# Nanobody mutations at the helix and strand surface of a Dabb family protein

The nanobody covers a surface of its target, a Dabb family protein from Eubacteriales, where helices lie beside a beta strand. The helical part offers a phenylalanine and aliphatic side chains among charged residues. The strand offers backbone hydrogen bonds and a mix of charged and nonpolar groups.

Target sequence: MMITHVVFFKMKSEALGKTGNENAQELAEKFQKISEKIPGVISTETGHNYNREERFYDMCLNQKFESKEALEKYLVHPLHLKVREFVFQVIDHRIVVDYEFH

Starting nanobody: EVQLVESGGGLVQAGESLRLSCAASGSLSRFDEVGWYRQPPGKQREGVAAIDRYGNTIYAESVKGRFAISKANAKNTVYLQMNSLRPEDTAVYYCKVEGRNYHYWGQGTQVTVSS

Here is the predicted structure of the unmutated complex.
């Protein structure tokens, strides 16, 4: 069973001396970069919301994994933990949906 | 459905230590992550430290080497040891538990560091 991992981010308006849009762009690049290096990641797509009203989320991360085990190893991988450290400083909140597919 | 109660805040002098506790009304082992956040006066809430269910920790750069997060699952409690406190650490400190699709915040505890 493969896994789809979907995350929506609401960015802080400013953090680390950058705007929310600047940090969202950097975050997307960080996820793409580590996805190339971590085994078990099938694909990584990022999207920036073209609707910029306050009530909308700012960025989407959509990743596919070979298995639940692959996702679990990704979440604790040193490269992912470093990206999580950035997330911790630049987002307001996130929501996550994980589901199985064939 | 989980209530979080922070304690251990107060007024201290720069260089002193405090230990914050966050007692949960339910099992902490069910959550993906437990963490501490703070809101300095006039600023947005910012992450301080977090610990996942595997024991991996993350810290904001400004507190690395001074603060330590831990949890005692048997007591449903997460701790923040704060050493070498500075005036810029003054904030309301909140604990937070995170699941996949939900999170719960505590009510907060005030920490004030005078010079």
């Amino acid at each position: 069973m493969m896994i789809t991992h979907v995350v929506f981010f609401k960015m802080k308006s400013e953090a680390l001396g950058k705007t929310g849009n600047e940090n969202a762009q950097e975050l997307a690049e960080k996820f793409q970069k580590i996805s190339e290096k971590i085994p078990g990641v099938i694909s990584t797509e990022t999207g920036h919301n073209y609707n910029r009203e306050e009530r909308f989320y700012d960025m989407c991360l959509n990743q596919k994994f070979e298995s639940k085990e692959a996702l679990e190893k990704y979440l604790v991988h040193p490269l992912h933990l470093k990206v999580r450290e950035f997330v911790f400083q630049v987002i307001d909140h996130r929501i996550v949906v994980d589901y199985e597919f064939h | 459905e989980v209530q979080l109660v922070e304690s251990g805040g107060g007024l201290v002098q720069a260089g002193e230590s405090l230990r914050l506790s966050c007692a949960a009304s339910g099992s902490l082992s069910r959550f993906d992550e437990v963490g501490w956040y703070r809101q300095p006066p006039g600023k947005q809430r910012e992450g301080v430290a977090a610990i996942d269910r595997y024991g991996n920790t993350i810290y904001a750069e400004s507190v690395k080497g001074r603060f330590a997060i831990s949890k005692a699952n048997a007591k449903n409690t997460v701790y923040l040891q704060m050493n070498s406190l500075r005036p810029e650490d003054t904030a309301v400190y909140y604990c937070k538990v995170e699941g996949r699709n939900y999170h719960y915040w505590g009510q907060g505890t005030q920490v004030t560091v005078s010079s």

All structures and binding effects described here are computed, and none has been measured. Numbering is sequential along each chain and follows no antibody scheme. Each candidate is made from the current lead, initially the starting nanobody, and compared with it.

## Arg100 to Lys and Asn101 to Leu

Both mutations fall in the binder's CDR3. Arg100 pairs its backbone with target Val96 and forms a salt bridge with target Asp98, while Asn101 only grazes that valine.

Predicted binding is about the same, and the lead stays. Lys100 keeps both interactions, as suits another long, positive side chain. Leu101 merely brushes target Ile95 and Val96, so it probably buries little surface.

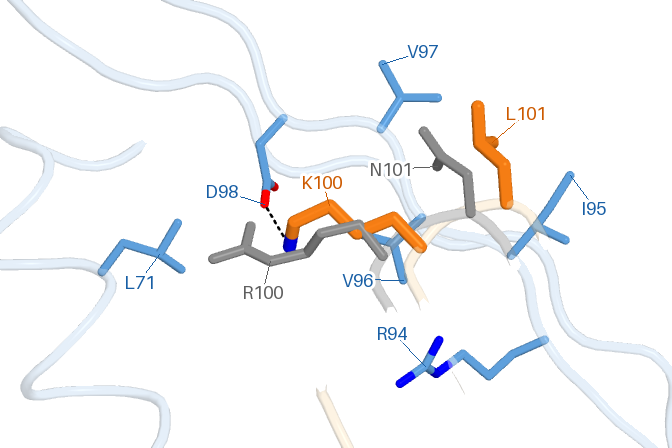
Arg100 to Lys and Asn101 to Leu, with old side chains in gray, new ones in orange and target residues, including Ile95, Val96 and Asp98, in blue. The close-ups each come from a single predicted structure, whose polar contacts are dashed; a bond that most other predictions lack is treated as absent in the text.

## Ile58 to Val and Arg100 to Phe

Binder Ile58, in CDR2, rests against Arg84 and Phe88 on the target helix. Binder Arg100 holds target Val96 and Asp98.

The pair is computed to be roughly neutral and is not kept. Val58 contacts target Glu85 and Phe88. Phe100 loses the salt bridge but retains the backbone hydrogen bond and lies against target Val96. Nonpolar contact may make up for the missing charge pair.

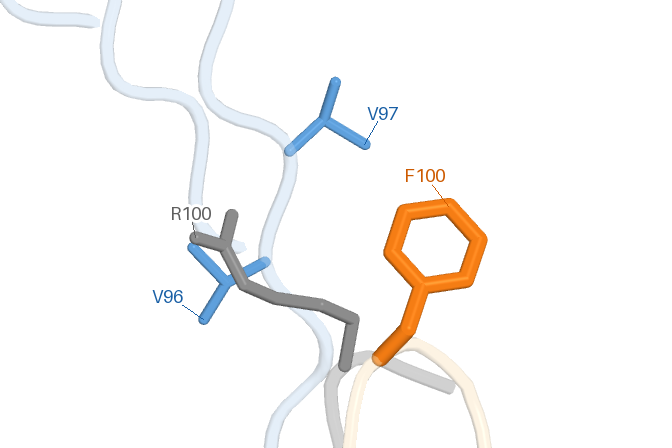
Arg100 to Phe beside target Val96 and Val97, with the old binder laid onto the new pose.

## Asn101 to Ile

This candidate changes only binder Asn101, the polar CDR3 residue in glancing contact with target Val96.

It is predicted to bind far better and becomes the current lead. Ile101 settles against target Ile95. Target Arg94 also gains a salt bridge from binder Asp32, packing from Glu98 and a hydrogen bond from the Gly99 backbone. Isoleucine is beta-branched and favors an extended backbone, so it may steady CDR3 along the target strand. Hydrophobicity alone seems insufficient, since leucine here, paired with Lys100, brings no predicted gain.

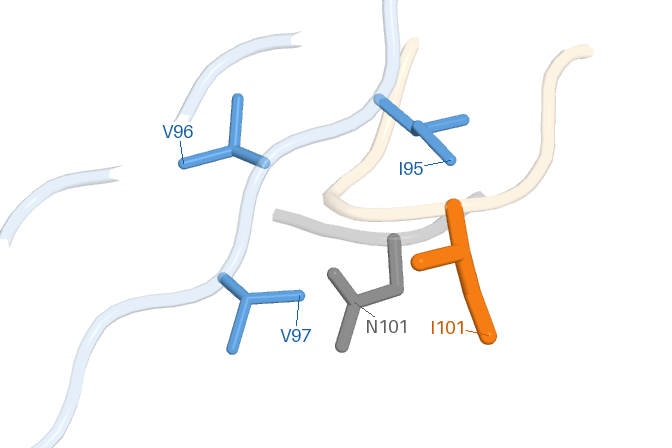
Asn101 to Ile beside target Ile95, Val96 and Val97.

## Asp32 to Gln and Arg100 to Ile

In the current lead, CDR1 residue Asp32 forms a salt bridge with target Arg94. Binder Arg100 pairs with target Asp98, and both hydrogen-bonds to and leans on target Val96.

By the model, this candidate is far less likely to bind, and it is dropped. No reliable pose emerges, so new contacts cannot be read. Removing charged partners of the target strand is a plausible cause, though the mutations' shares are unknown.

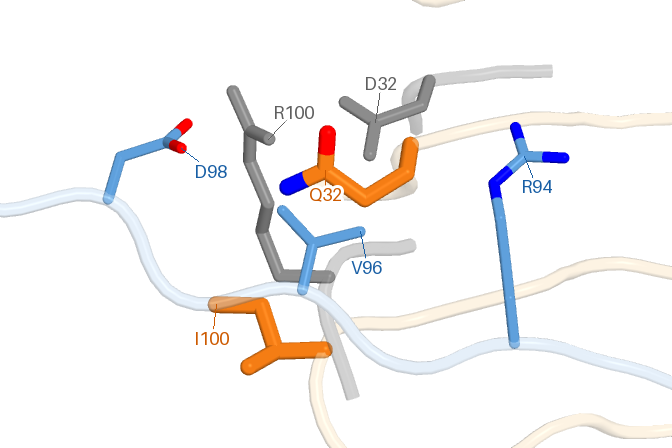
Asp32 to Gln and Arg100 to Ile, drawn with target Arg94, Val96 and Asp98.

## Asp52 to Ala and Arg100 to Lys

Binder Asp52, in CDR2, has no consistent contact with the target. Binder Arg100 engages target Val96 and Asp98.

The combination is expected to hurt greatly, so the lead stands. Ala52 hardly reaches target Arg84, and Lys100 keeps the backbone bond and salt bridge. Binder Arg53 and Tyr54 gain contacts, but Asp32 and Gly99 release target Arg94, and Ile101 leaves target Ile95. The binder may be shifting toward CDR2 at the expense of its hold on the strand, though neither mutation can be singled out.

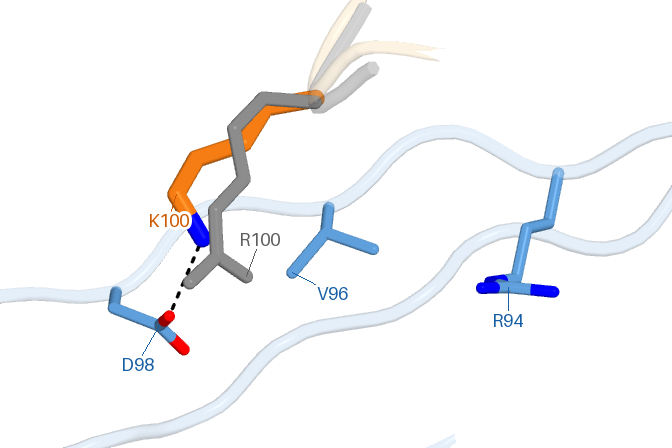
Arg100 to Lys near target Arg94, Val96 and Asp98.

## Ile58 to Gln and Arg100 to Lys

Binder Ile58 lies across target Arg84, Glu85 and Phe88, while binder Arg100 sits on the strand at target Val96 and Asp98.

These mutations are computed to be strongly unfavorable and are set aside. The model cannot place the binder with confidence. A polar amide may be a poor substitute for isoleucine beside the target's phenylalanine ring, but a contribution from Lys100 cannot be excluded.

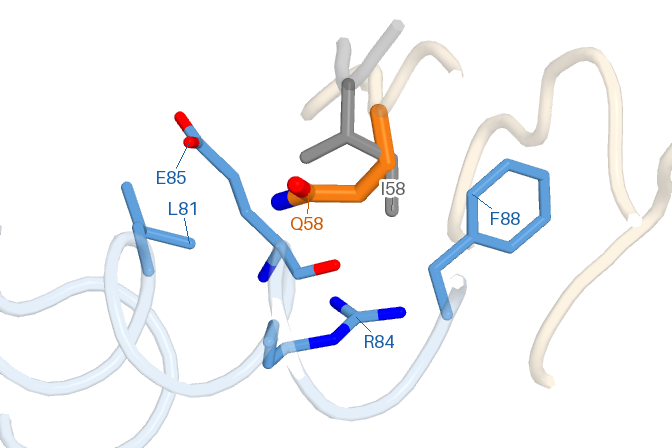
Ile58 to Gln, drawn with target Leu81, Arg84, Glu85 and Phe88.

## Asp52 to Leu and His103 to Tyr

Binder Asp52 lacks a steady target partner, and His103, in CDR3, rests on target His93.

The candidate is far more likely to bind, by the model, and both mutations join Ile101 in the current lead. Leu52 lies against target Arg84, and Tyr103 adds a hydrogen bond to the packing with target His93. Binder Glu33 replaces Asp32 at target Arg94, the Gly47 backbone bonds to target Gln89, and Arg53 pairs with target Asp98. Leucine probably covers the arginine's aliphatic stem while tyrosine offers a longer polar reach, but the credit cannot be divided.

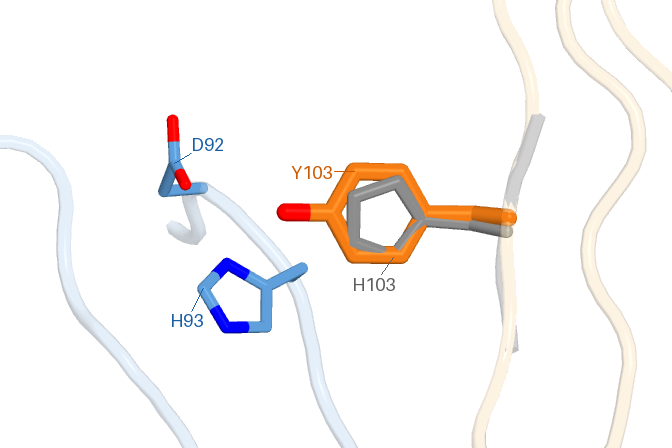
His103 to Tyr beside target Asp92 and His93.

## Arg53 to Glu

This mutation reverses the charge of binder Arg53, the CDR2 residue now paired with target Asp98.

Little change in binding is predicted, and the lead is retained. Glu53 loses the salt bridge and just skims target Leu75. That bridge seems dispensable, perhaps because binder Arg100 already serves the same aspartate.

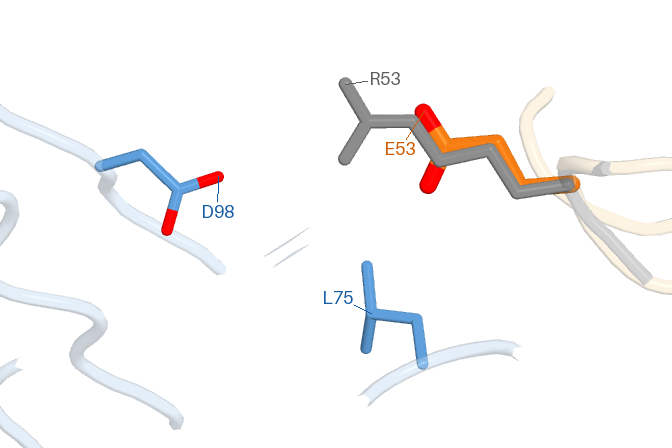
Arg53 to Glu with target Leu75 and Asp98.

## Asn56 to Ile and Glu98 to Met

Binder Asn56, in CDR2, touches target Leu81. Binder Glu98, in CDR3, lies along target Arg94 and forms a salt bridge with it.

The pair is predicted to bind worse and is not carried forward. Ile56 reaches target Val76 as well as Leu81, and Met98 contacts target His93 and Arg94 without a charge pair. Binder Asp32 takes over from Glu33 at that arginine, Arg53 loses target Asp98, and Tyr54 loses target Glu72. The added nonpolar contact apparently fails to repay these losses.

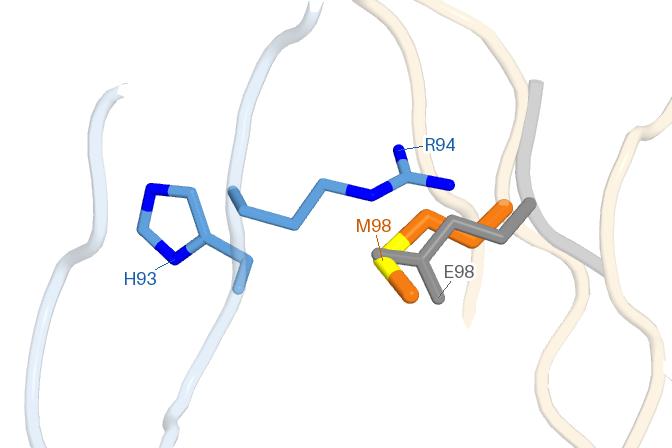
Glu98 to Met beside target His93 and Arg94.

## Arg53 to Glu and Glu98 to Met

Both binder residues form salt bridges in the current lead, Arg53 with target Asp98 and Glu98 with target Arg94.

Together the mutations are expected neither to help nor to hurt, and neither is adopted. Glu53 has no lasting target contact. Met98 stays against target Arg94, which pairs with binder Asp32 in place of Glu33. Methionine may be tolerated because it preserves packing while CDR1 supplies the negative charge.

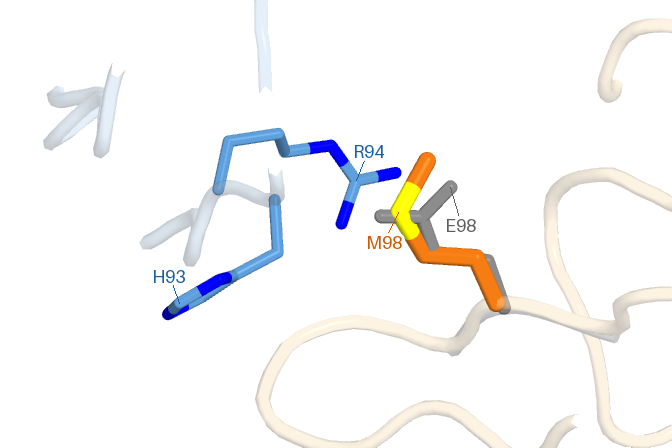
Glu98 to Met in this candidate, with target His93 and Arg94.

## Arg100 to Trp and Tyr103 to Thr

These CDR3 residues span the target strand, with Arg100 at target Val96 and Asp98, and Tyr103 at target His93.

Predicted binding is far worse, and the lead is unchanged. Trp100 and Thr103 make only faint contact with the strand. The backbone pairing with target Val96 disappears, as do hydrogen bonds from binder Gly47, Lys96 and Gly99 to target Gln89, Asp92 and Arg94, respectively. A bulky ring at one position and a short side chain at the other may together unseat the loop.

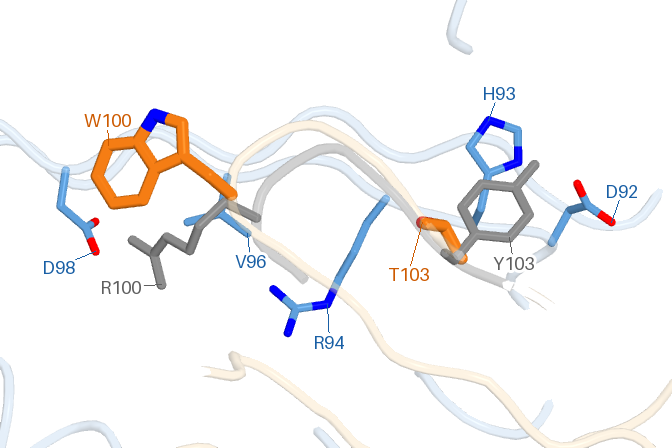
Arg100 to Trp and Tyr103 to Thr with target Asp92, His93, Arg94, Val96 and Asp98.

## Asn56 to Ile

Here binder Asn56, which sits against target Leu81, is mutated alone.

The mutation is computed to be unfavorable and is left out. Ile56 again contacts target Val76 and Leu81, while binder Ile58 loses touch with target Arg84. The contacts do not clearly explain the result, but this mutation could account for the decline seen when it accompanies Met98.

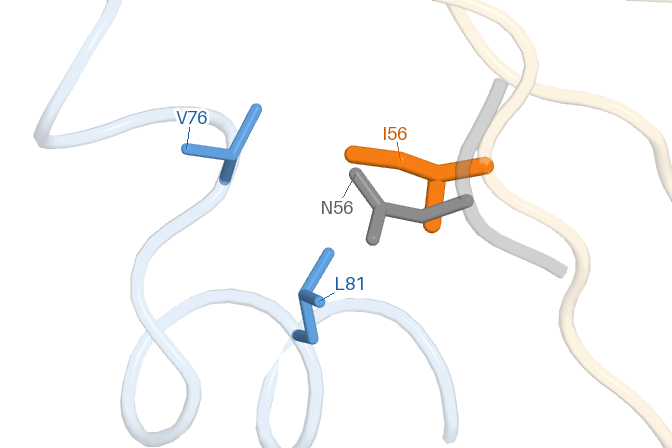
Asn56 to Ile beside target Val76 and Leu81.

## Asn56 to Met and Ile58 to Arg

Both CDR2 residues face the helix, with Asn56 on target Leu81 and Ile58 on target Arg84, Glu85 and Phe88.

The model makes this candidate much less likely to bind, and it is discarded. It yields no dependable pose. Arginine would bring a long, positive side chain near target Phe88 and Arg84, a likely mismatch, although Met56 may also contribute.

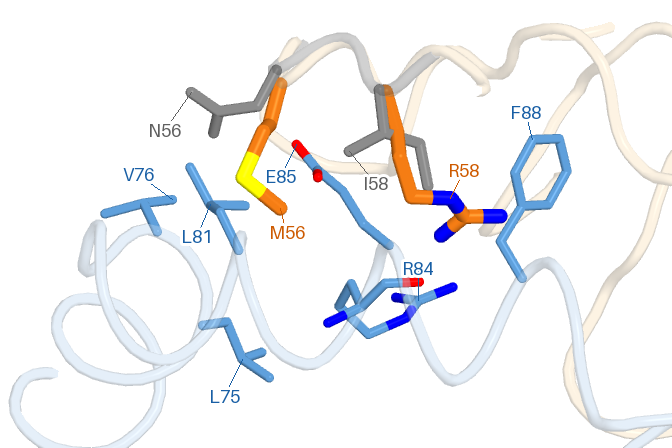
Asn56 to Met and Ile58 to Arg, laid onto the earlier design's pose near target Leu81, Arg84, Glu85 and Phe88.

## Leu52 to Met

Binder Leu52, which rests against target Arg84, is exchanged for a longer, unbranched side chain.

This is expected to hurt, so leucine stays. Met52 touches target Leu81 as well as Arg84, and binder Asp32 regains its salt bridge with target Arg94. These gains leave the outcome unexplained, though flexible methionine may cost more to hold in place.

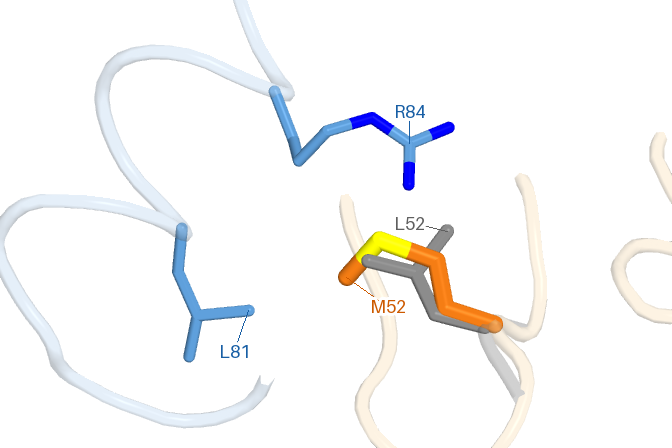
Leu52 to Met beside target Leu81 and Arg84.

## Arg53 to Glu and Tyr102 to Asp

Binder Arg53 pairs with target Asp98, whereas Tyr102, in CDR3, makes no stable contact with the target.

The candidate is predicted to bind better and becomes the current lead. Glu53 brushes target Leu75, and Asp102 has no steady partner. Binder Glu98 gains contact with target His93, Asp32 replaces Glu33 at target Arg94, and Glu61 no longer sits near the like charge of target Glu85. Since Glu53 alone is neutral, the gain points to Asp102, by itself or in combination, possibly through loop shape or overall charge.

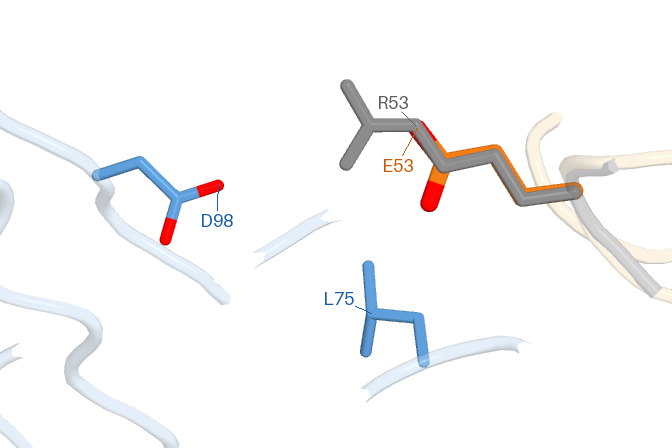
Arg53 to Glu in this candidate, with target Leu75 and Asp98.

## Ile58 to Asp

In the current lead, binder Ile58 nestles against target Glu85 and Phe88.

Aspartate is computed to be highly unfavorable, and isoleucine is kept. No trustworthy pose is found. A carboxylate here would probably be costly to bury against the ring and be repelled by the glutamate. A need for nonpolar contact also fits the candidates carrying valine, glutamine and arginine at this position.

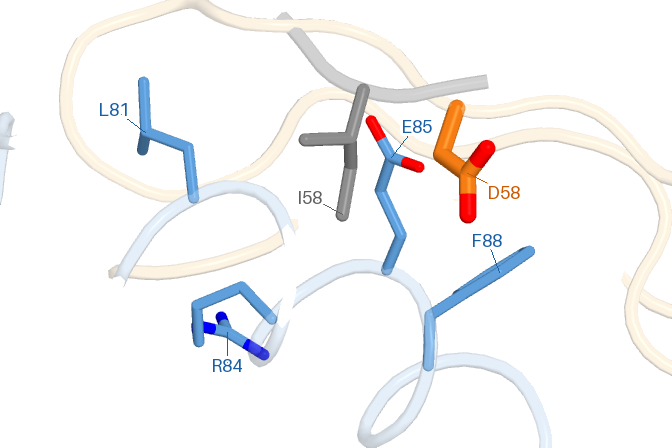
Ile58 to Asp, drawn with target Leu81, Arg84, Glu85 and Phe88.

## Asn56 to Asp and Arg100 to Leu

Binder Asn56 contacts target Leu81, and binder Arg100 holds target Val96 and Asp98.

Worse binding is predicted, and the lead stays. Asp56 still touches the leucine, and Leu100 keeps the backbone bond and packing at target Val96 but loses the salt bridge. Binder Glu61 again approaches target Glu85. Lost charge pairing or added negative charge may be responsible, though the Phe100 candidate shows that this bridge is not always needed.

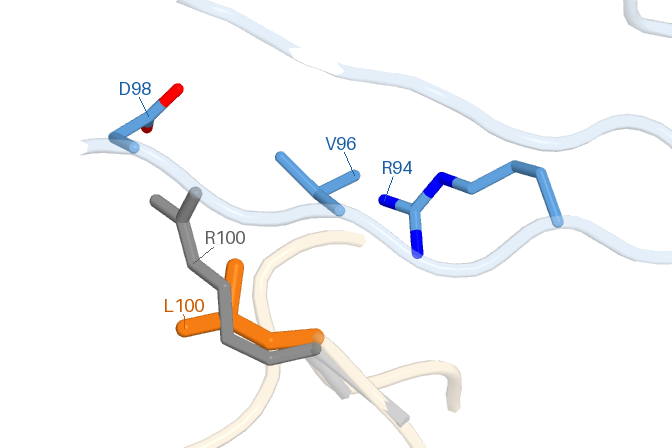
Arg100 to Leu near target Arg94, Val96 and Asp98.

## The final design and what the target favors

The best design carries Asp52 to Leu, Arg53 to Glu, Asn101 to Ile, Tyr102 to Asp and His103 to Tyr. It is predicted to bind far better than the start, with a confidently modelled interface.

Final nanobody: EVQLVESGGGLVQAGESLRLSCAASGSLSRFDEVGWYRQPPGKQREGVAAILEYGNTIYAESVKGRFAISKANAKNTVYLQMNSLRPEDTAVYYCKVEGRIDYYWGQGTQVTVSS

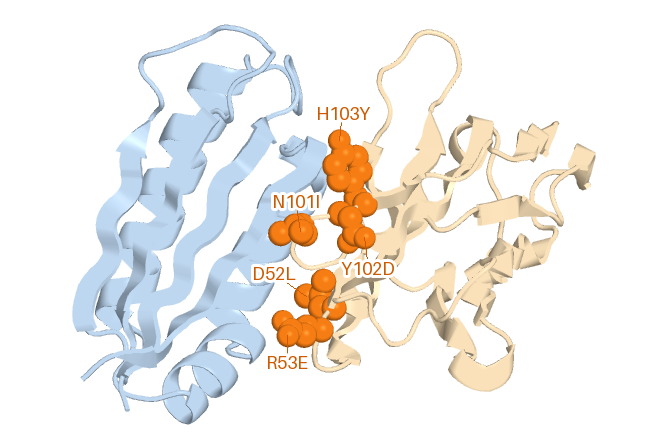
The whole final complex, with the target in pale blue, the binder in pale orange and side chains that differ from the start as orange spheres.

Along the strand, the predictions favor a CDR3 that hydrogen-bonds to the target backbone and places Ile101 against target Ile95, the clearest gain from a single mutation. They also favor aromatic Tyr103 at target His93, whose benefit is seen together with Leu52, and acidic binder residues such as Asp32 and Glu98 around target Arg94. Binder Arg100 is the safest choice opposite target Val96 and Asp98. Binder Asp102 appears to help indirectly, while position 53 tolerates either charge.

On the helical side, the predictions favor a compact nonpolar residue at binder position 58, joining Tyr37 and Ala50 around target Phe88. Leucine is preferred at binder position 52, against target Arg84, and asparagine at 56, against target Leu81. They argue against polar or charged residues at 58, against enlarging 52 or 56 merely to add contact, and against CDR3 changes that break the backbone pairing with the target strand.